# Designing an antibody against an Ehrlichia japonica DnaJ domain protein

A largely helical surface that mixes acids, bases, amides and hydrophobic side chains poses a chemical problem: a binder must cover the nonpolar patches while repaying nearby polar groups for the water they lose. Here that surface belongs to a DnaJ domain protein from Ehrlichia japonica, and the binder is an antibody Fv. All structures and binding effects described come from computer prediction, not from experiment.

Target sequence: MSEIMASTLNKVMNEVNTYNHSKSTSSSLSKEEALEILGLEKNATQEQINAAYHKLMKSIHPDKGGSPYLAQKLNAARDTLLD

Starting design: VH: DVQLQESGPSLVKPSQTLSLTCSVTGDVSKVKSRSWIRKFPGNRLEYMGYVKDDGDKDYNPSLKSRISITRDTSKNQYYLDLNSVTTEDTATYYCANLRRGYWGQGTLVTVSA VL: DIVLTQSPATLSVTPGNSVSLSCRASQSVYNNLHWYQQKSHESPRLLIKFANQLESGIPSRFSGSGSGTDFTLSINSVETEDFGMYFCQQSYDLLRTFGGGTKLEIK

Predicted structure:
């Protein structure tokens, strides 16, 4: 697993762990959260966003033994950044 | 709520530039990017490209040499310019935000001598 | 380009009956497949996103299924207001593409 993929998986797992401390009923992601989930810098281009999404989705999608929850988080992150 | 509205000429001659405007009203903070999509006779839909409020943009490679999508954020207006049109560019043109599913009503542009 | 092939091209149905519309992608789009309805003289209306997530305000008689390359839109007990065009759309690539559409018409 590449360093980027490992870092992104750790960030996603961290977000799951902090979920229990959140009192928000909102399901929307901030831009900052979405960048963290995809392992991207603030100025990422749409091409960089979609490339990061492709790489992570191929690794964690349920068809590859991944989690539907994690796939949904990746979708939400990309959609937030691509608007 | 957000409303998108296309405006511009309904008839353009071959070799000219097709120019359209997308005006956005309502809660404009919910729509940060604008896409242009066109629907040809026979119901084929084609994504043309987008522009965001910060100037980020990208185009369908098949149109890249002829297309320009720009914005004026002070007017909440977004623009499509398609150069060197032919009759094959006859279509209904929409502006949209695909993530949220917001579409304008569409405007038919006919390219005819 | 990711090609989306919809079938059938036209589907005739008596109101009250149920139908299924097919969309096949030329390569896996995972769950990045969305469904639109377009009635005469209207703009497209998003029905289903991410294969099976019903949009707010869309009647529950609409549902979506599938993943990868094969997707289905189902309409349980078609109503007269449901007649029109239906398109699938993929968002896996930045170059979004649409299917050719299925026309749902009264039998």
């Amino acid at each position: 697993m590449s360093e980027i993929m490992a870092s992104t998986l750790n960030k996603v797992m961290n977000e799951v762990n902090t979920y229990n401390h959140s009192k928000s009923t909102s399901s929307s992601l901030s831009k900052e959260e979405a960048l963290e989930i995809l392992g991207l810098e603030k100025n990422a281009t749409q091409e960089q966003i979609n490339a990061a999404y492709h790489k992570l989705m191929k690794s964690i999608h349920p068809d590859k033994g991944g989690s539907p929850y994690l796939a949904q988080k990746l979708n939400a992150a990309r959609d937030t950044l691509l608007d | 709520d957000v409303q998108l509205q296309e405006s511009g000429p309904s008839l353009v001659k071959p070799s000219q530039t097709l120019s359209l405007t997308c005006s956005v009203t309502g809660d404009v903070s919910k729509v940060k990017s604008r896409s242009w999509i066109r629907k040809f006779p026979g119901n084929r839909l084609e994504y043309m490209g987008y522009v965001k409020d910060d100037g980020d943009k990208d185009y369908n490679p098949s149109l890249k040499s002829r297309i320009s999508i720009t914005r004026d954020t002070s007017k909440n207006q977004y623009y499509l310019d398609l150069n060197s049109v032919t009759t094959e560019d006859t279509a209904t043109y929409y502006c949209a935000n695909l993530r949220r599913g917001y579409w304008g009503q569409g405007t038919l542009v006919t390219v005819s001598a | 380009d990711i090609v989306l092939t919809q079938s059938p091209a036209t589907l005739s149905v008596t109101p009250g009956n149920s139908v299924s519309l097919s969309c096949r992608a030329s390569q896996s789009v995972y769950n990045n497949l969305h469904w639109y309805q377009q009635k005469s003289h209207e703009s497209p209306r998003l029905l289903i996103k991410f294969a099976n997530q019903l949009e707010s305000g869309i009647p529950s008689r609409f549902s979506g299924s599938g993943s990868g390359t094969d997707f289905t839109l189902s309409i349980n007990s078609v109503e007269t207001e449901d007649f029109g065009m239906y398109f699938c759309q993929q968002s896996y690539d930045l170059l979004r593409t649409f299917g050719g559409g299925t026309k749902l018409e009264i039998k």

Residues are numbered sequentially along each chain, not by an antibody convention. The starting design is the first lead, and each step alters the current lead and is compared with it.

Step 1. With phenylalanine in place of light-chain Asn31, predicted binding is weaker. The asparagine in CDR-L1 hydrogen-bonds to target Asn75, and the variant cannot be placed reliably on the target. A phenyl ring has no donor or acceptor to match that amide, which probably explains the loss. The starting design remains the lead.

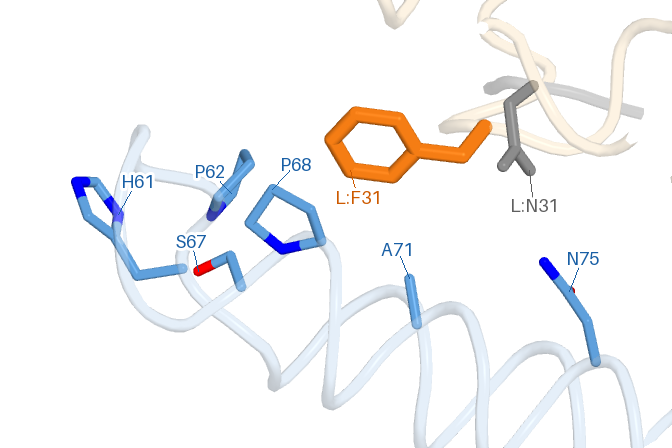
Phenylalanine in place of light-chain Asn31 near target Asn75 and Ala71, with the old side chain gray, the new one orange and target residues blue. Each close-up shows one of several predicted models, with close polar atoms joined by dashes; some don't hold up in repeat predictions, and the text doesn't count them.

Step 2. Glutamine in place of light-chain Asn32 and histidine in place of light-chain Leu94 make predicted binding much weaker. Asn32 hydrogen-bonds to target Tyr53 and Arg78, while Leu94 in CDR-L3 rests against target Gln46, Glu47, Asn50 and Leu82. The variant's position is uncertain. A polar ring may suit the leucine's niche poorly, but either replacement could be responsible, and both are dropped.

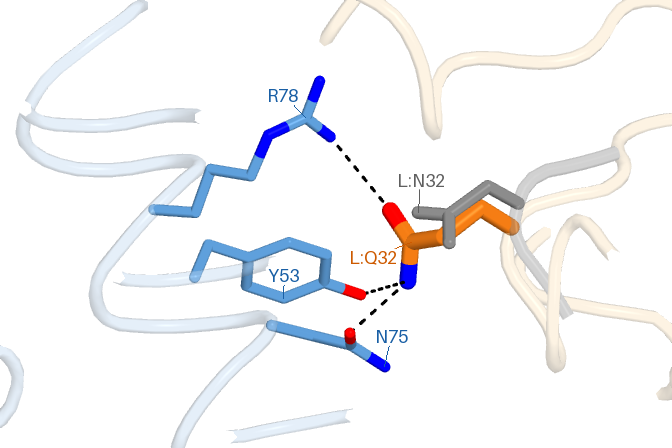
Glutamine in place of light-chain Asn32, with target Tyr53, Asn75 and Arg78.

Step 3. Isoleucine in place of heavy-chain Tyr50, together with lysine in place of light-chain Tyr30, gives far weaker predicted binding. Tyr50 touches and hydrogen-bonds to target Gln46, and Tyr30 lies against target Met57, Lys58 and His61. No dependable arrangement emerges for the variant. Isoleucine cannot form the side-chain hydrogen bond, and lysine may be repelled by target Lys58. Neither is kept.

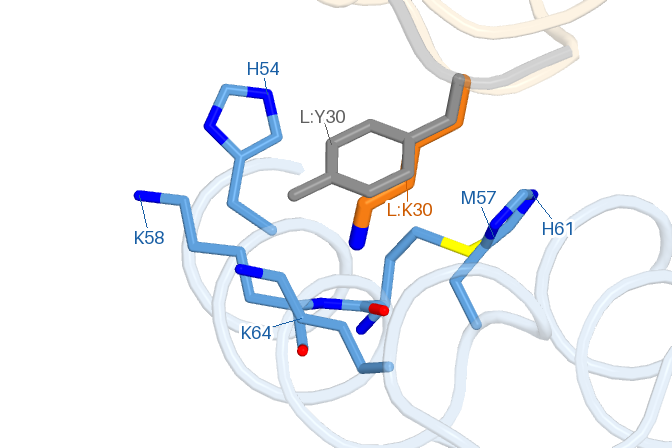
Lysine in place of light-chain Tyr30, overlaid on the earlier design's pose, near target Met57, Lys58 and His61.

Step 4. Threonine goes in place of heavy-chain Lys57 and tyrosine in place of light-chain Leu94, and predicted binding is much weaker. Lys57 has no lasting contact with the target, whereas Leu94 sits against target Asn50, Leu82 and their neighbours. The variant's contacts are unresolved. As in step 2, suspicion falls on a ring crowding the leucine's space, though neither step isolates it. The lead stands.

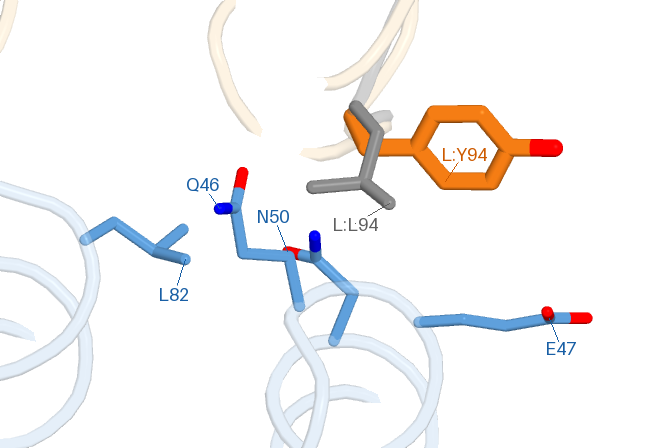
Tyrosine in place of light-chain Leu94, among target Gln46, Glu47, Asn50 and Leu82.

Step 5. With isoleucine in place of light-chain Tyr30 and leucine in place of light-chain Phe50, the model predicts weaker binding. Tyr30 covers target Met57, Lys58 and His61, and Phe50 in CDR-L2 lies over target Asn75 and Asp79. The variant docks only doubtfully. Branched side chains may cover these surfaces less well than flat rings, although the blame cannot be divided. Both are discarded.

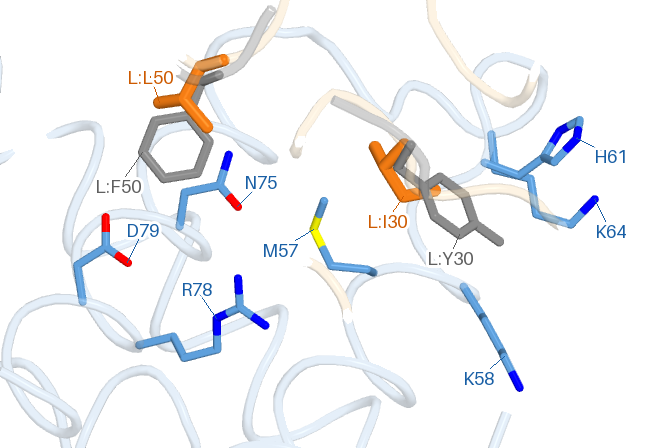
Isoleucine in place of light-chain Tyr30 and leucine in place of light-chain Phe50, with target Met57, Lys58, Asn75 and Asp79.

Step 6. Asparagine in place of heavy-chain Ser33 and arginine in place of light-chain Asp93 leave predicted binding weaker. The backbone of Ser33 hydrogen-bonds to target Asp83, and Asp93 only grazes target Asn50 and His54. With no trustworthy structure for the variant, crowding in CDR-H1 and charge reversal in CDR-L3 are both possible causes. The lead is unchanged.

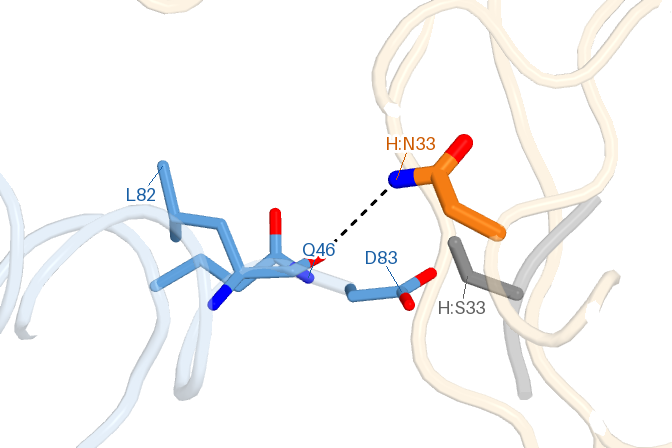
Asparagine in place of heavy-chain Ser33, near target Leu82 and Asp83.

Step 7. Tyrosine in place of heavy-chain Asp56 and lysine in place of light-chain Arg96 leave predicted binding about the same. The aspartate merely brushes target Gln46, whereas the tyrosine leans on it and hydrogen-bonds to target Glu47. The lysine gives up the arginine's marginal contacts, and heavy-chain Tyr50 and light-chain Leu94 stop packing against Gln46. Gains and losses appear to cancel, and the pair is not adopted.

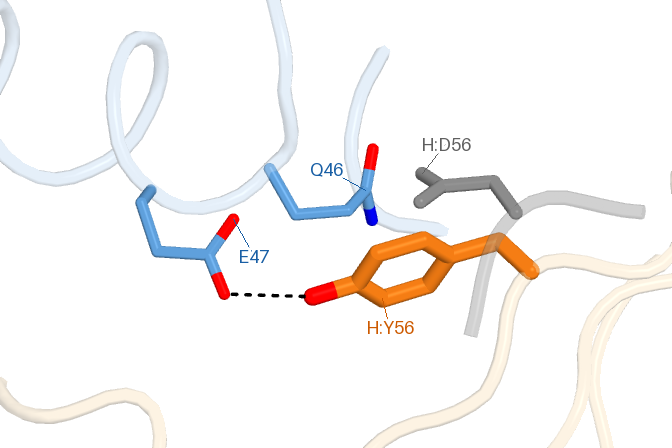
Tyrosine in place of heavy-chain Asp56, with target Gln46 and Glu47.

Step 8. For threonine in place of heavy-chain Lys52 and tryptophan in place of light-chain Phe50, predicted binding is weaker. Lys52 hydrogen-bonds to the backbone of target Leu81, and Phe50 covers target Asn75 and Asp79. The model finds no settled placement for the variant. Threonine is probably too short to reach that backbone, and tryptophan may be too bulky. Neither goes forward.

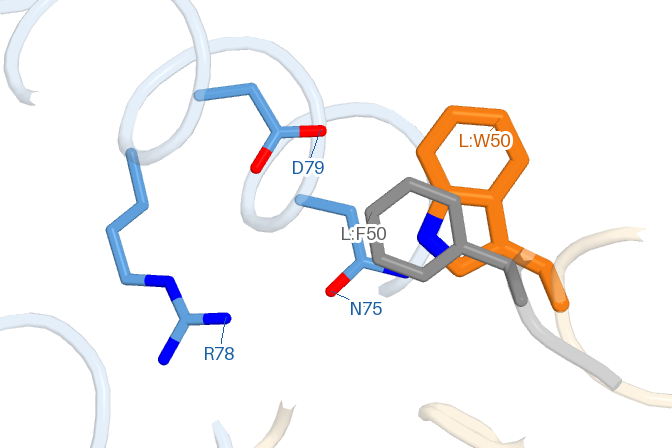
Tryptophan in place of light-chain Phe50, with target Asn75, Arg78 and Asp79.

Step 9. With arginine in place of heavy-chain Lys52, predicted binding is stronger. The arginine keeps the bond to the backbone of target Leu81, adds one to the backbone of target Ala44, and lies against target Leu82. Heavy-chain Asp56 also bonds to the backbone of target Gln46. Arginine's long reach and flat group of hydrogen-bond donors plausibly suit these backbone carbonyls. This variant becomes the current lead.

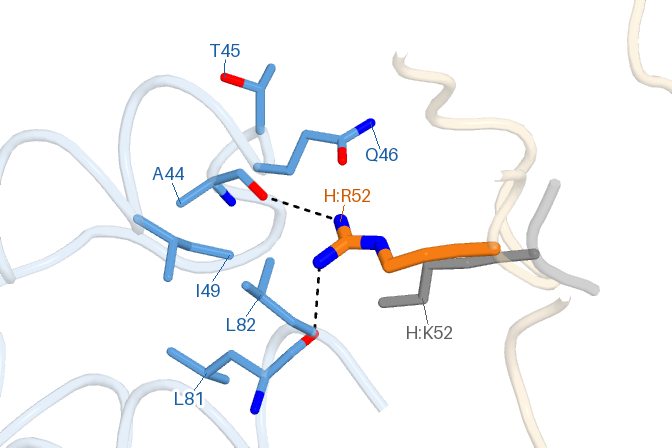
Arginine in place of heavy-chain Lys52, with target Ala44, Leu81 and Leu82.

Step 10. Tyrosine in place of heavy-chain Asp53 and tyrosine in place of heavy-chain Leu98 make predicted binding much stronger. Neither original residue touches the target consistently. Now heavy-chain Tyr53 lies against target Lys31 and hydrogen-bonds to it, while Tyr98 in CDR-H3 covers target Asp79, Leu82 and Asp83. Heavy-chain Arg100 gains a salt bridge to Asp79, although heavy-chain Asp56 and Asn97 lose hydrogen bonds. The rings probably help by burying additional surface, but their shares are unknown. Both join Arg52 in the current lead.

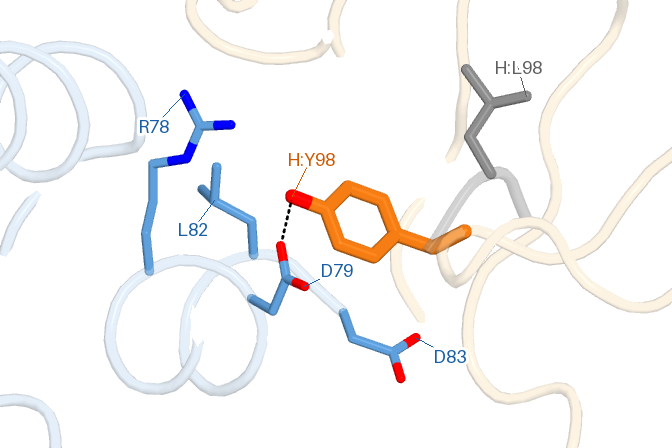
Tyrosine in place of heavy-chain Leu98, with target Asp79, Leu82 and Asp83.

Step 11. Histidine in place of heavy-chain Arg100 and tyrosine in place of light-chain Ser91 produce no clear change in predicted binding. The salt bridge to target Asp79 disappears. The tyrosine keeps the serine's backbone bond to target Arg78 and adds packing against it, which may offset the loss. The current lead stays.

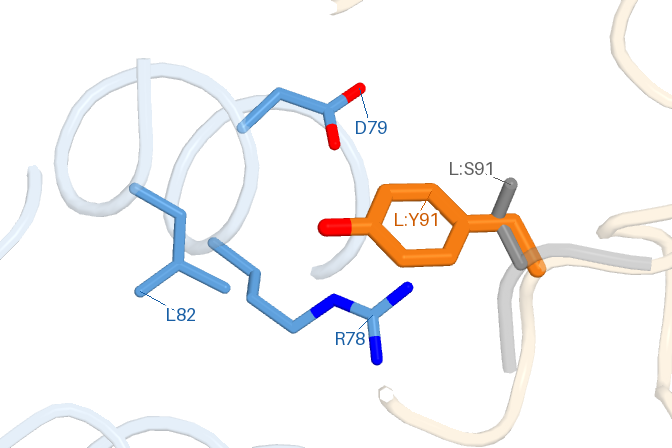
Tyrosine in place of light-chain Ser91, near target Arg78, Asp79 and Leu82.

Step 12. With tyrosine in place of heavy-chain Asp58 and phenylalanine in place of light-chain Tyr92, predicted binding holds level. Heavy-chain position 58 only skims target Gln46 either way. Phenylalanine no longer touches target Met57, but preserves the packing on target Tyr53 and His54 and the backbone bonds to His54 and Arg78. The hydroxyl therefore seems dispensable. Neither replacement is retained.

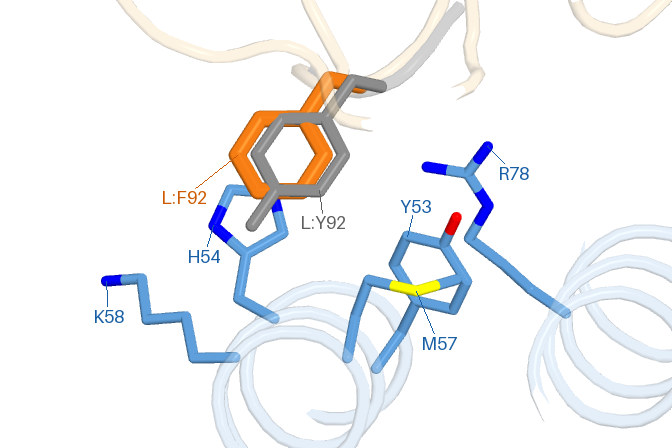
Phenylalanine in place of light-chain Tyr92, with target Tyr53, His54, Met57 and Arg78.

Step 13. Serine in place of heavy-chain Asp56 leaves predicted binding essentially unchanged. In the current lead the aspartate touches and hydrogen-bonds to target Gln46. Serine does neither, but heavy-chain Arg52 now meets Gln46. As step 7 also suggests, this position seems tolerant. The aspartate stays.

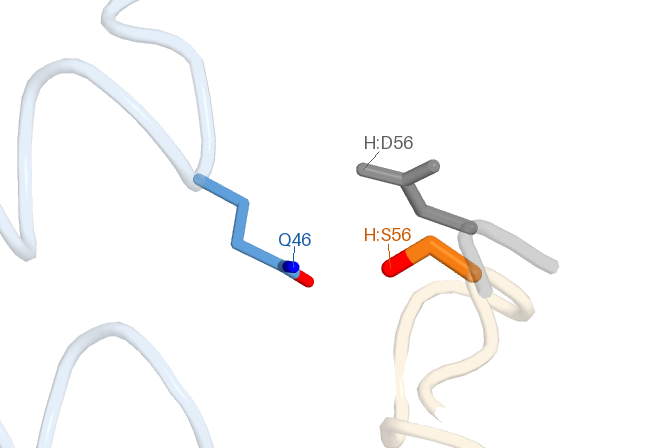
Serine in place of heavy-chain Asp56, beside target Gln46.

Step 14. Proline in place of light-chain Tyr30 and arginine in place of light-chain Asn32 give similar predicted binding. Proline still touches target Met57 but not Lys58. Arginine keeps the asparagine's current hydrogen bond to target Asn75, trades its bond to target Tyr53 for packing, and forms a salt bridge with target Asp79. However, it approaches the like-charged target Arg78, and heavy-chain Arg100 loses its own bridge to Asp79. The exchange appears even, so the lead is retained.

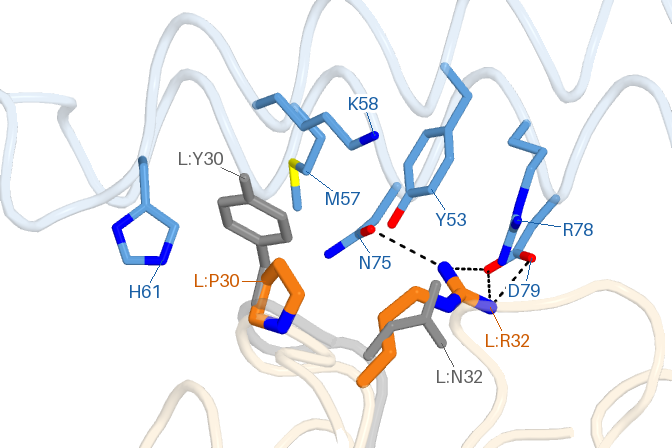
Arginine in place of light-chain Asn32 and proline in place of light-chain Tyr30, with target Tyr53, Met57, Asn75, Arg78 and Asp79.

Step 15. With tyrosine in place of heavy-chain Ser33 and tyrosine in place of light-chain Asp93, predicted binding is far weaker. In the current lead, Ser33 sits against target Asp83 and Asp93 hydrogen-bonds to target His54. The variant has no credible docked structure. As in step 6, both side chains grow, so either site may lack room. Both replacements are dropped.

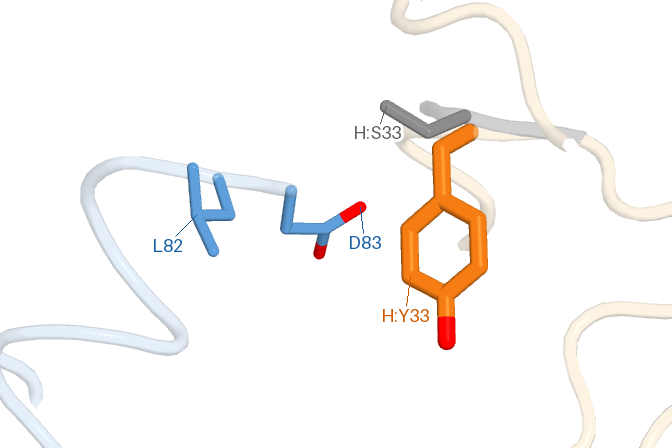
Tyrosine in place of heavy-chain Ser33, overlaid on the earlier design's pose, near target Leu82 and Asp83.

The best design is that of step 10, carrying heavy-chain Arg52, Tyr53 and Tyr98. Its interface is modelled with confidence, and its predicted binding is much stronger than that of the starting design.

Final design: VH: DVQLQESGPSLVKPSQTLSLTCSVTGDVSKVKSRSWIRKFPGNRLEYMGYVRYDGDKDYNPSLKSRISITRDTSKNQYYLDLNSVTTEDTATYYCANYRRGYWGQGTLVTVSA VL: DIVLTQSPATLSVTPGNSVSLSCRASQSVYNNLHWYQQKSHESPRLLIKFANQLESGIPSRFSGSGSGTDFTLSINSVETEDFGMYFCQQSYDLLRTFGGGTKLEIK

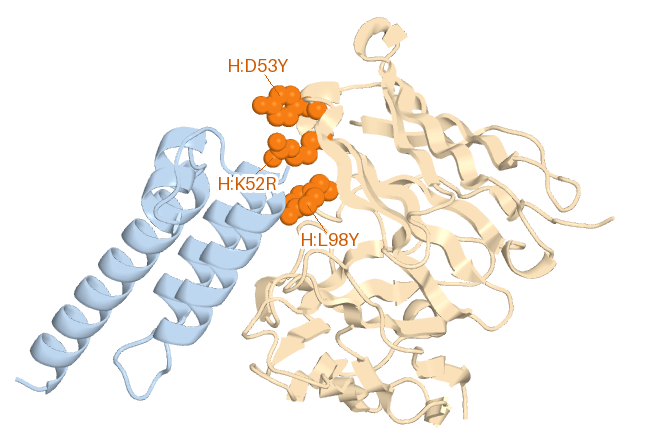
The final complex, with the target pale blue, the binder pale orange and side chains that differ from the start as orange spheres.

Against this target, the predictions favor a heavy chain that grips the end of the last helix. They favor arginine at heavy-chain 52 for the backbone of target Leu81 and, as a pair, tyrosines at heavy-chain 53 for target Lys31 and heavy-chain 98 for target Asp79, Leu82 and Asp83. Heavy-chain Arg99 and Arg100 complement those acids, and heavy-chain Tyr50 holds target Gln46.

On the light chain, they favor an amide at 31 for target Asn75, a hydrogen-bonding side chain at 32, and an aromatic ring at 92 over target Tyr53 and His54. Light-chain Phe50 and Leu94 are best left alone, though that evidence comes only from paired replacements. Heavy-chain 56 and 58 appear permissive. The predictions disfavor phenylalanine at light-chain 31 and, less certainly, rings at light-chain 94, a short side chain at heavy-chain 52, and enlarging heavy-chain Ser33 and light-chain Asp93 together.